# Tuning a minibinder against a sigma 54 modulation protein

The starting design is an 86-residue helical minibinder that lays its second helix across the target's β-strands, with helix 3 and nearby loops alongside. The target is the sigma 54 modulation protein / S30EA ribosomal protein from the Microgenomates group.

Target: MGIMELVMRIGFLWSGLDNKKERREGVVRKRLMSLGRLLSNFSKESQRARVGIYKRERWGYRVKFEMELPGKKIFAEGKGKDLIKTVVEVREKVKRQIKGHVERLRGN

Starting design: DLYDEILEQARRLGSSPEEKVDALRDVHFALHAIEQGFPEPRAMERLSPDQRELAALIRRLDKADLAARGFSSYNELFDAIEEALA

The two are predicted to dock like this:
């Protein structure tokens, strides 16, 4: 049964990472999926994210995250030398925005 | 030539190669959003006028135009533009 499995869909855009092993897409996706727990009260269409991962040869990574929620556009970005650490930093920015939005919707 | 216009417009995106590449990648991200079904006004809202002009030029290239230039995808086109900016 897949009802519980209607989780956040992530569309990736990769730039500067032609080698799929270097992308580590499975690990990146896994790190971002924890956001799904914060989205349980939003529709399936609202659980779609776009993630851009850009590698600069000498400058590391730039990560962008974008999502449309009812009443709030979530957008965060970050830069860093380590792909996974940068993804996590962006995830934390996204998490704060989602939590703030959910609390506003609850009237707190 | 439309590709030459694209390169010239890309060179206007910033004062340094790093700024130009960052701005170019923002255009790529916006066009990707449109491809994914995001509304065009929202996909374009964070772009500068120069970035929007670049996006408009790139969107004039259809699949036949890309193939004629040896690109199998828009991703390859963006990689080529980025290399030319370096």
């Amino acid at each position: 049964m897949g009802i519980m499995e209607l989780v956040m869909r992530i569309g990736f855009l990769w730039s500067g990472l032609d080698n799929k092993k270097e992308r580590r897409e499975g690990v990146v996706r896994k790190r971002l999926m924890s956001l799904g727990r914060l989205l349980s009260n939003f529709s399936k269409e609202s659980q779609r994210a776009r993630v851009g991962i850009y590698k600069r040869e000498r400058w590391g990574y730039r990560v962008k995250f974008e999502m449309e929620l009812p009443g709030k556009k979530i957008f965060a970005e970050g830069k860093g030398k380590d792909l996974i650490k940068t993804v996590v930093e962006v995830r934390e920015k996204v998490k704060r925005q989602i939590k703030g939005h959910v609390e506003r919707l609850r009237g707190n | 030539d439309l590709y030459d216009e694209i390169l010239e417009q890309a060179r206007r995106l910033g004062s340094s190669p790093e700024e130009k590449v960052d701005a170019l990648r923002d255009v790529h991200f916006a066009l990707h959003a449109i491809e994914q079904g995001f509304p065009e006004p929202r996909a374009m809202e964070r772009l500068s006028p120069d970035q929007r002009e670049l996006a408009a030029l790139i969107r004039r290239l259809d699949k036949a135009d890309l193939a004629a230039r040896g690109f199998s995808s828009y991703n390859e086109l963006f990689d080529a533009i980025e290399e030319a900016l370096a």

All structures and outcomes are computed rather than measured, and each change in binding reflects how a structure prediction model scores the interface. Each step mutates the parent sequence, meaning the best binder so far.

## Step 1: R46F

Q: The binder's loop residue R46 rests on target F75, near the like-charged K73. What does R46F do?

A: Predicted affinity decreases, and the binder cannot be placed reliably. Relieving the apparent repulsion is not enough; perhaps this loop needs a flexible, polar side chain.

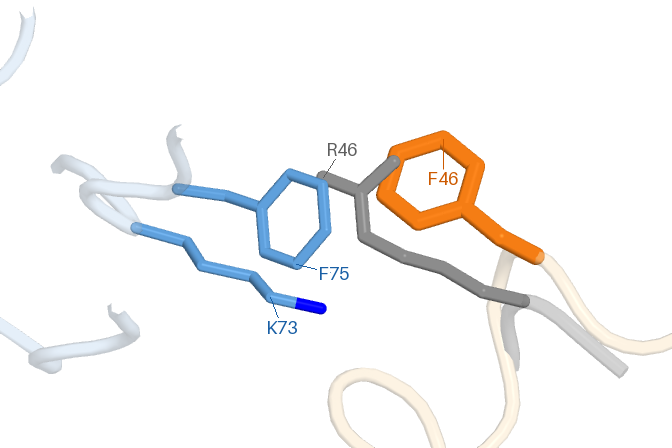
R46F near target K73 and F75, with the old side chain gray, the new one orange and target residues blue. The close-ups each come from a single predicted structure, whose polar contacts are dashed; the text goes by what most predictions agree on, which may be fewer bonds.

## Step 2: D26P

Q: On helix 2, binder D26 forms salt bridges with target R62 and K64. How does D26P fare?

A: Computed binding goes down, and the pose becomes uncertain. Proline cannot form those bridges and probably distorts the helix.

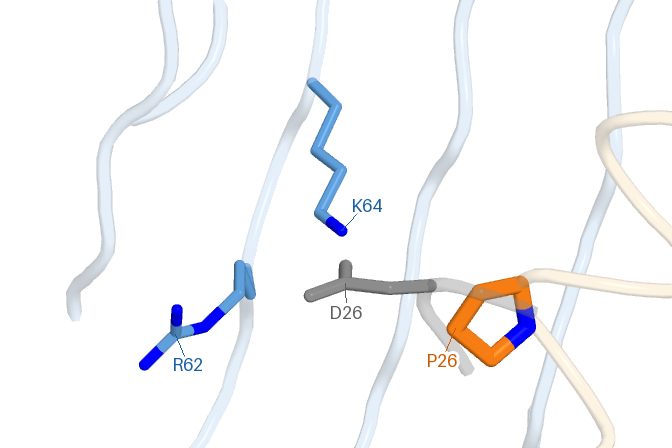
D26P with target R62 and K64.

## Step 3: R46Y

Q: What if R46Y puts tyrosine in the loop position beside target K73 and F75?

A: The variant is inferior by the score and has no dependable pose. Both rings fall short, suggesting that arginine's charge or flexibility matters.

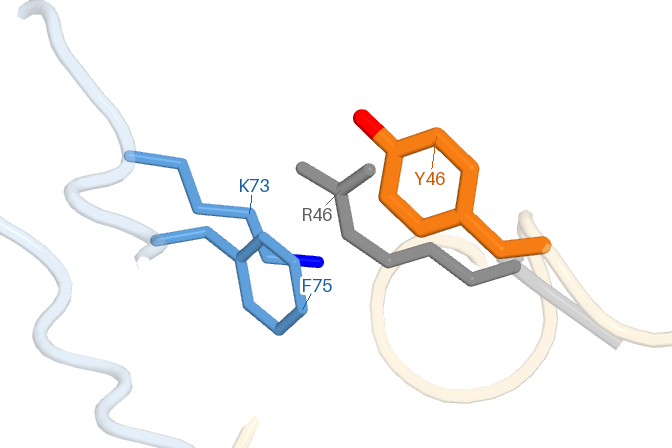
R46Y with target K73 and F75.

## Step 4: R25D

Q: Binder R25, on helix 2, hydrogen-bonds with target S15, Y54 and K55 and lies against Y54 and the positive R56. What follows from R25D?

A: Predicted affinity increases, and R25D joins the parent sequence. D25 keeps the Y54 contacts and forms a salt bridge with R56, while binder E18 gains one with target K79. Turning repulsion into attraction is the likely cause.

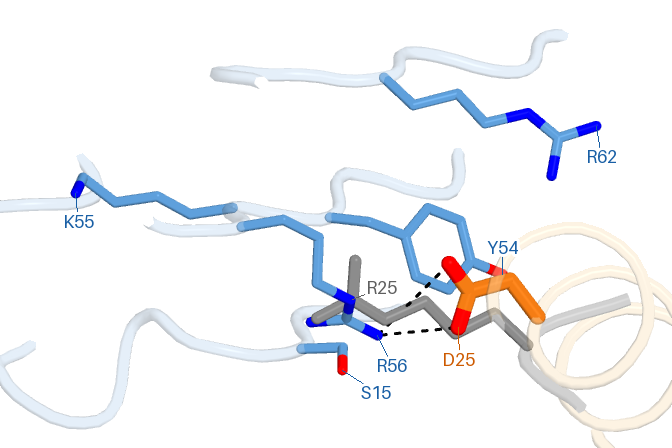
R25D with target S15, Y54, K55 and R56.

## Step 5: E18Y and E82W

Q: Binder E18 (helix 2) packs and hydrogen-bonds with target W59 and pairs with K79. Binder E82 (helix 6) leans on target R56. How do E18Y and E82W perform together?

A: They are predicted to diminish binding. Both rings keep the packing, but the K79 salt bridge becomes a hydrogen bond. The lost charge may matter, though either mutation could be responsible.

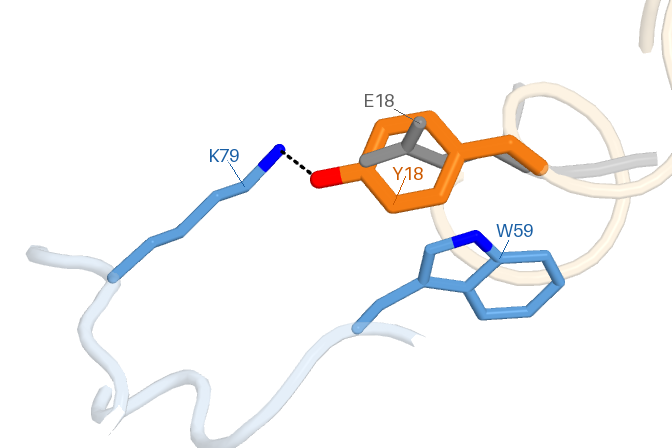
E18Y with target W59 and K79.

## Step 6: F29W and R42D

Q: Binder F29 (helix 2) covers target R50, V51, G52, K64 and E66. Binder R42 (helix 3) pairs with target E68 and has a backbone hydrogen bond with K73. What do F29W and R42D bring?

A: Computed binding is about unchanged, so the parent sequence stays. W29 reaches target L13 and hydrogen-bonds to E66, while D42 faces the like-charged E68. The two effects may cancel.

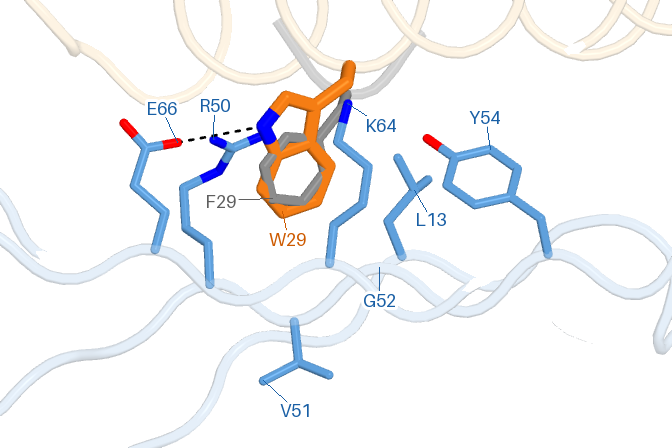
F29W with target L13, R50, K64 and E66.

## Step 7: F29W

Q: What does F29W do alone, on the same patch around target G52?

A: This variant is expected to be a weaker binder. W29 keeps phenylalanine's contacts but adds neither L13 nor the E66 hydrogen bond. R42D therefore seems to compensate in step 6, possibly by letting the bulkier ring settle differently.

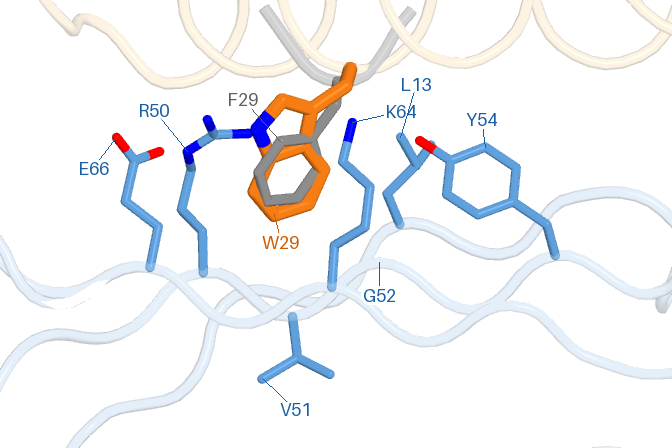
F29W with target R50, V51, G52, K64 and E66.

## Step 8: E18L

Q: Binder E18 engages target W59 and K79. What happens with the nonpolar E18L?

A: Predicted affinity decreases. Leucine still touches W59 but loses the hydrogen bond and the salt bridge, so packing alone appears insufficient.

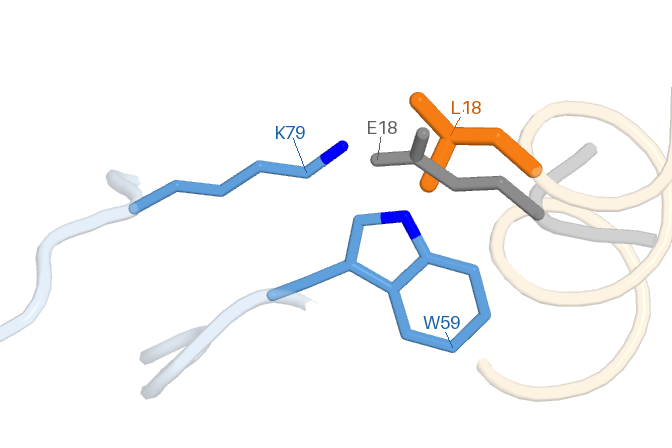
E18L with target W59 and K79.

## Step 9: D26E

Q: D26E lengthens the binder acid that pairs with target R62 and K64. What is the effect?

A: Computed binding goes down sharply, leaving no trustworthy pose. Since the charge is unchanged, the site probably needs aspartate's shorter reach.

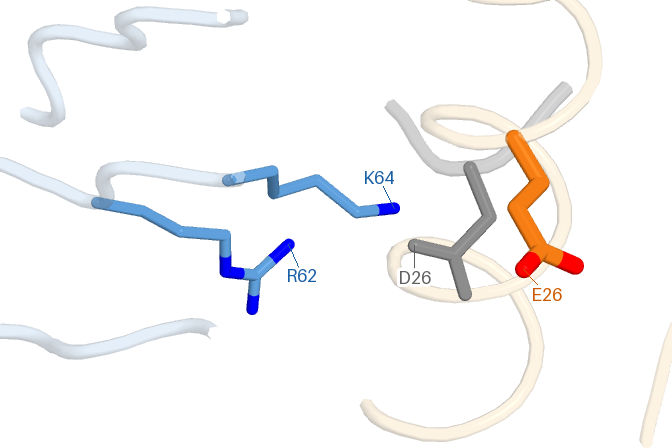
D26E with target R62 and K64.

## Step 10: A33V

Q: Binder A33, on helix 2, sits against target R50. How does A33V compare?

A: It is far inferior by the score, and its placement is unclear. Branched valine may crowd a tight spot, and it suits helices less well than alanine.

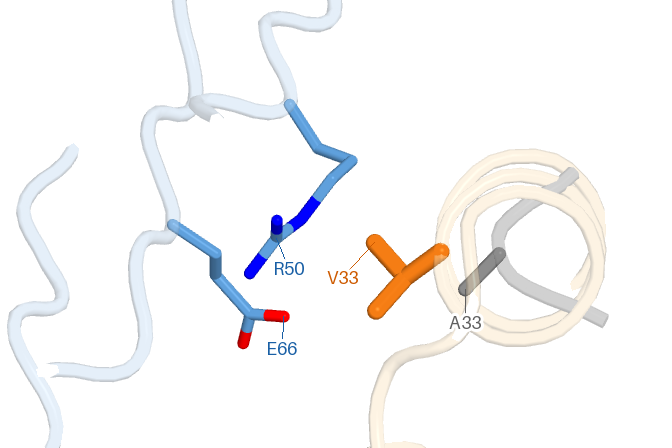
A33V with target R50 and E66.

## Step 11: E45R

Q: On helix 3, binder E45 forms a salt bridge with target K73. What does reversing its charge with E45R do?

A: It is predicted to boost binding and is carried forward. R45 only grazes K73, and binder R42 loses its bridge to target E68, but binder F29 gains target F65 and F75. The local contacts do not explain the gain; the binder may sit better overall.

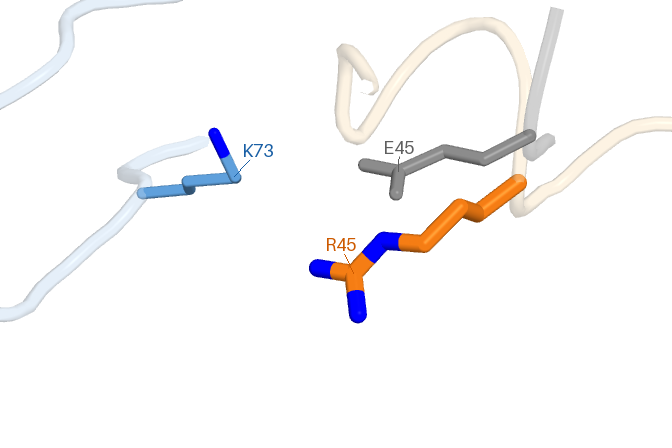
E45R with target K73.

## Step 12: A43L

Q: Binder A43, on helix 3, touches target F75 and has a backbone hydrogen bond with E66. What comes of A43L?

A: Predicted affinity decreases steeply. L43 merely brushes target R50 and E66, and binder F29 loses target F65 and F75. The extra bulk probably displaces helix 3.

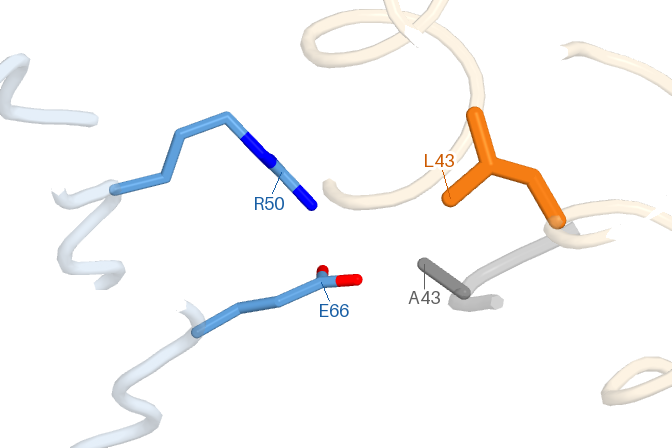
A43L with target R50 and E66, the old binder laid onto the new pose.

## Step 13: E40P and E82D

Q: Binder E40 (helix 3) skims target K73, while binder E82 now pairs with target R56. How do E40P and E82D fare?

A: The result is expected to be a much weaker binder. P40 has no stable target contact, and D82 hardly reaches R56. Proline may disturb helix 3, but the two effects cannot be separated.

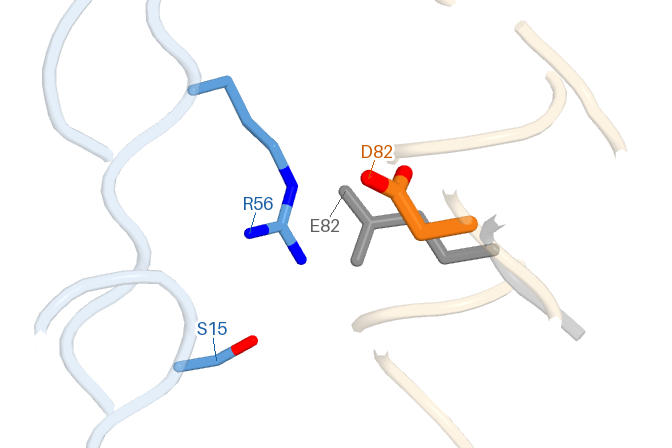
E82D with target S15 and R56.

## Step 14: A43L and N75Q

Q: Binder A43 meets target E66 and F75, and binder N75 (helix 6) lightly touches target L13. What if A43L is combined with N75Q?

A: Computed binding goes far down, with no reliable pose. Given step 12, leucine is the likelier cause, and N75Q does not rescue it.

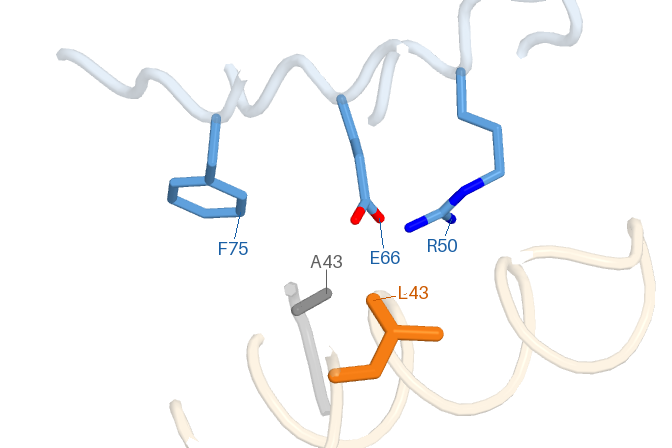
A43L with target R50, E66 and F75, the variant laid onto the earlier design's pose.

## Step 15: F38W

Q: The binder's loop residue F38 lies against target R48, R50 and E68. What does F38W change?

A: It is predicted to diminish binding. W38 contacts target R50 and E66 instead. Binder R42 and R45 gain salt bridges, but E18 loses its hydrogen bond to target W59, and F29 loses target F65 and F75. These mixed changes give no clear reason.

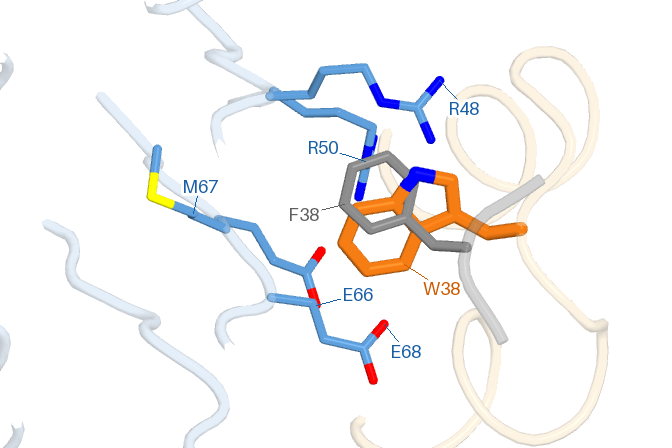
F38W with target R48, R50, E66 and E68.

## Step 16: F29L

Q: Binder F29 now spans target R50 to G52, K64 to E66, and F75. How does F29L perform?

A: Predicted affinity decreases greatly, and no convincing pose emerges. Leucine probably cannot cover the strands as a flat ring does.

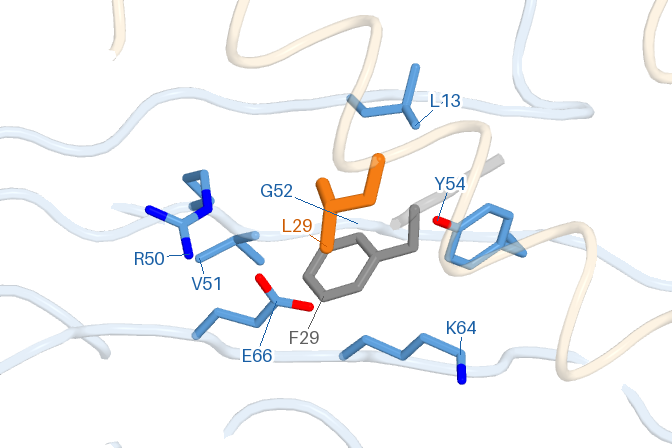
F29L with target R50, G52, K64 and E66.

## Step 17: F38W and E82A

Q: Binder F38 touches target R48, R50 and E68, and binder E82 pairs with target R56. What do F38W and E82A do together?

A: Computed binding goes up, and both mutations enter the parent sequence. W38 again meets target R50 and E66, A82 scarcely touches R56, and binder P17 gains target W59. Comparison with step 15 credits E82A, at least alongside W38. Releasing its salt bridge may let helix 2 settle better.

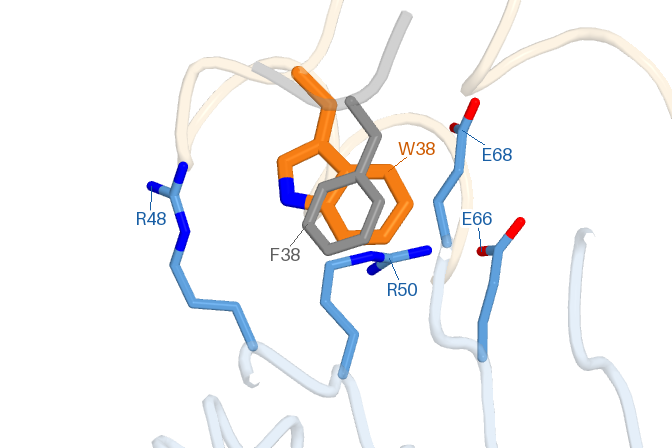
F38W with target R48, R50, E66 and E68.

## Step 18: F29Y

Q: F29Y adds a hydroxyl to the binder ring covering target R50, V51, G52, K64 and E66. What results?

A: The variant is far inferior by the score. Y29 hydrogen-bonds to target R50 and E66 and reaches L13, but leaves V51. Burying the hydroxyl may cost more than those bonds return.

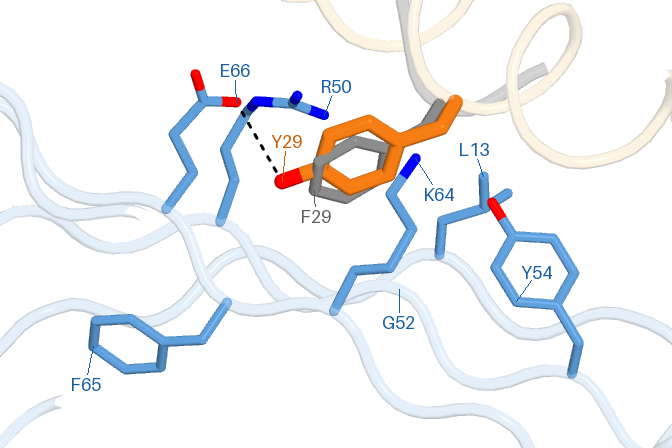
F29Y with target L13, R50, G52 and E66.

## What the target wants

The best design carries R25D, F38W, E45R and E82A. It has a confidently modelled interface and is expected to be a much stronger binder than the start.

Final design: DLYDEILEQARRLGSSPEEKVDALDDVHFALHAIEQGWPEPRAMRRLSPDQRELAALIRRLDKADLAARGFSSYNELFDAIAEALA

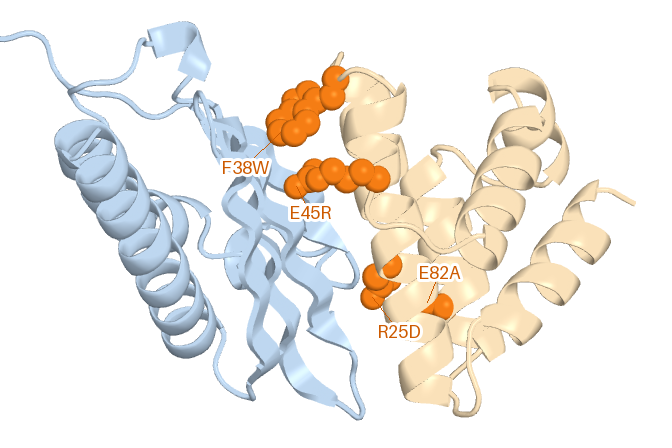
The final complex, with the target pale blue, the binder pale orange and side chains that differ from the start as orange spheres.

The predictions favor acids along helix 2 facing the target's basic residues: E18 to K79, D22 to R62 and K79, D25 to R56, and D26, specifically aspartate, to R62 and K64. Beside them, phenylalanine at binder position 29 outperforms leucine, tyrosine and tryptophan as single mutations. Binder P17 and V21 cover target W59, while binder H28 and H32 cover target L13.

At the edges, the predictions favor alanine at binder positions 33 and 43, arginine at 45 and 46, and W38 when accompanied by A82. They disfavor extra bulk at 33 or 43, aromatic rings at 46, loss of the acid at 18 and, probably, proline in the contacting helices. The salt bridges of helix 2 appear worth protecting, whereas those of binder E45 and E82 can be given up.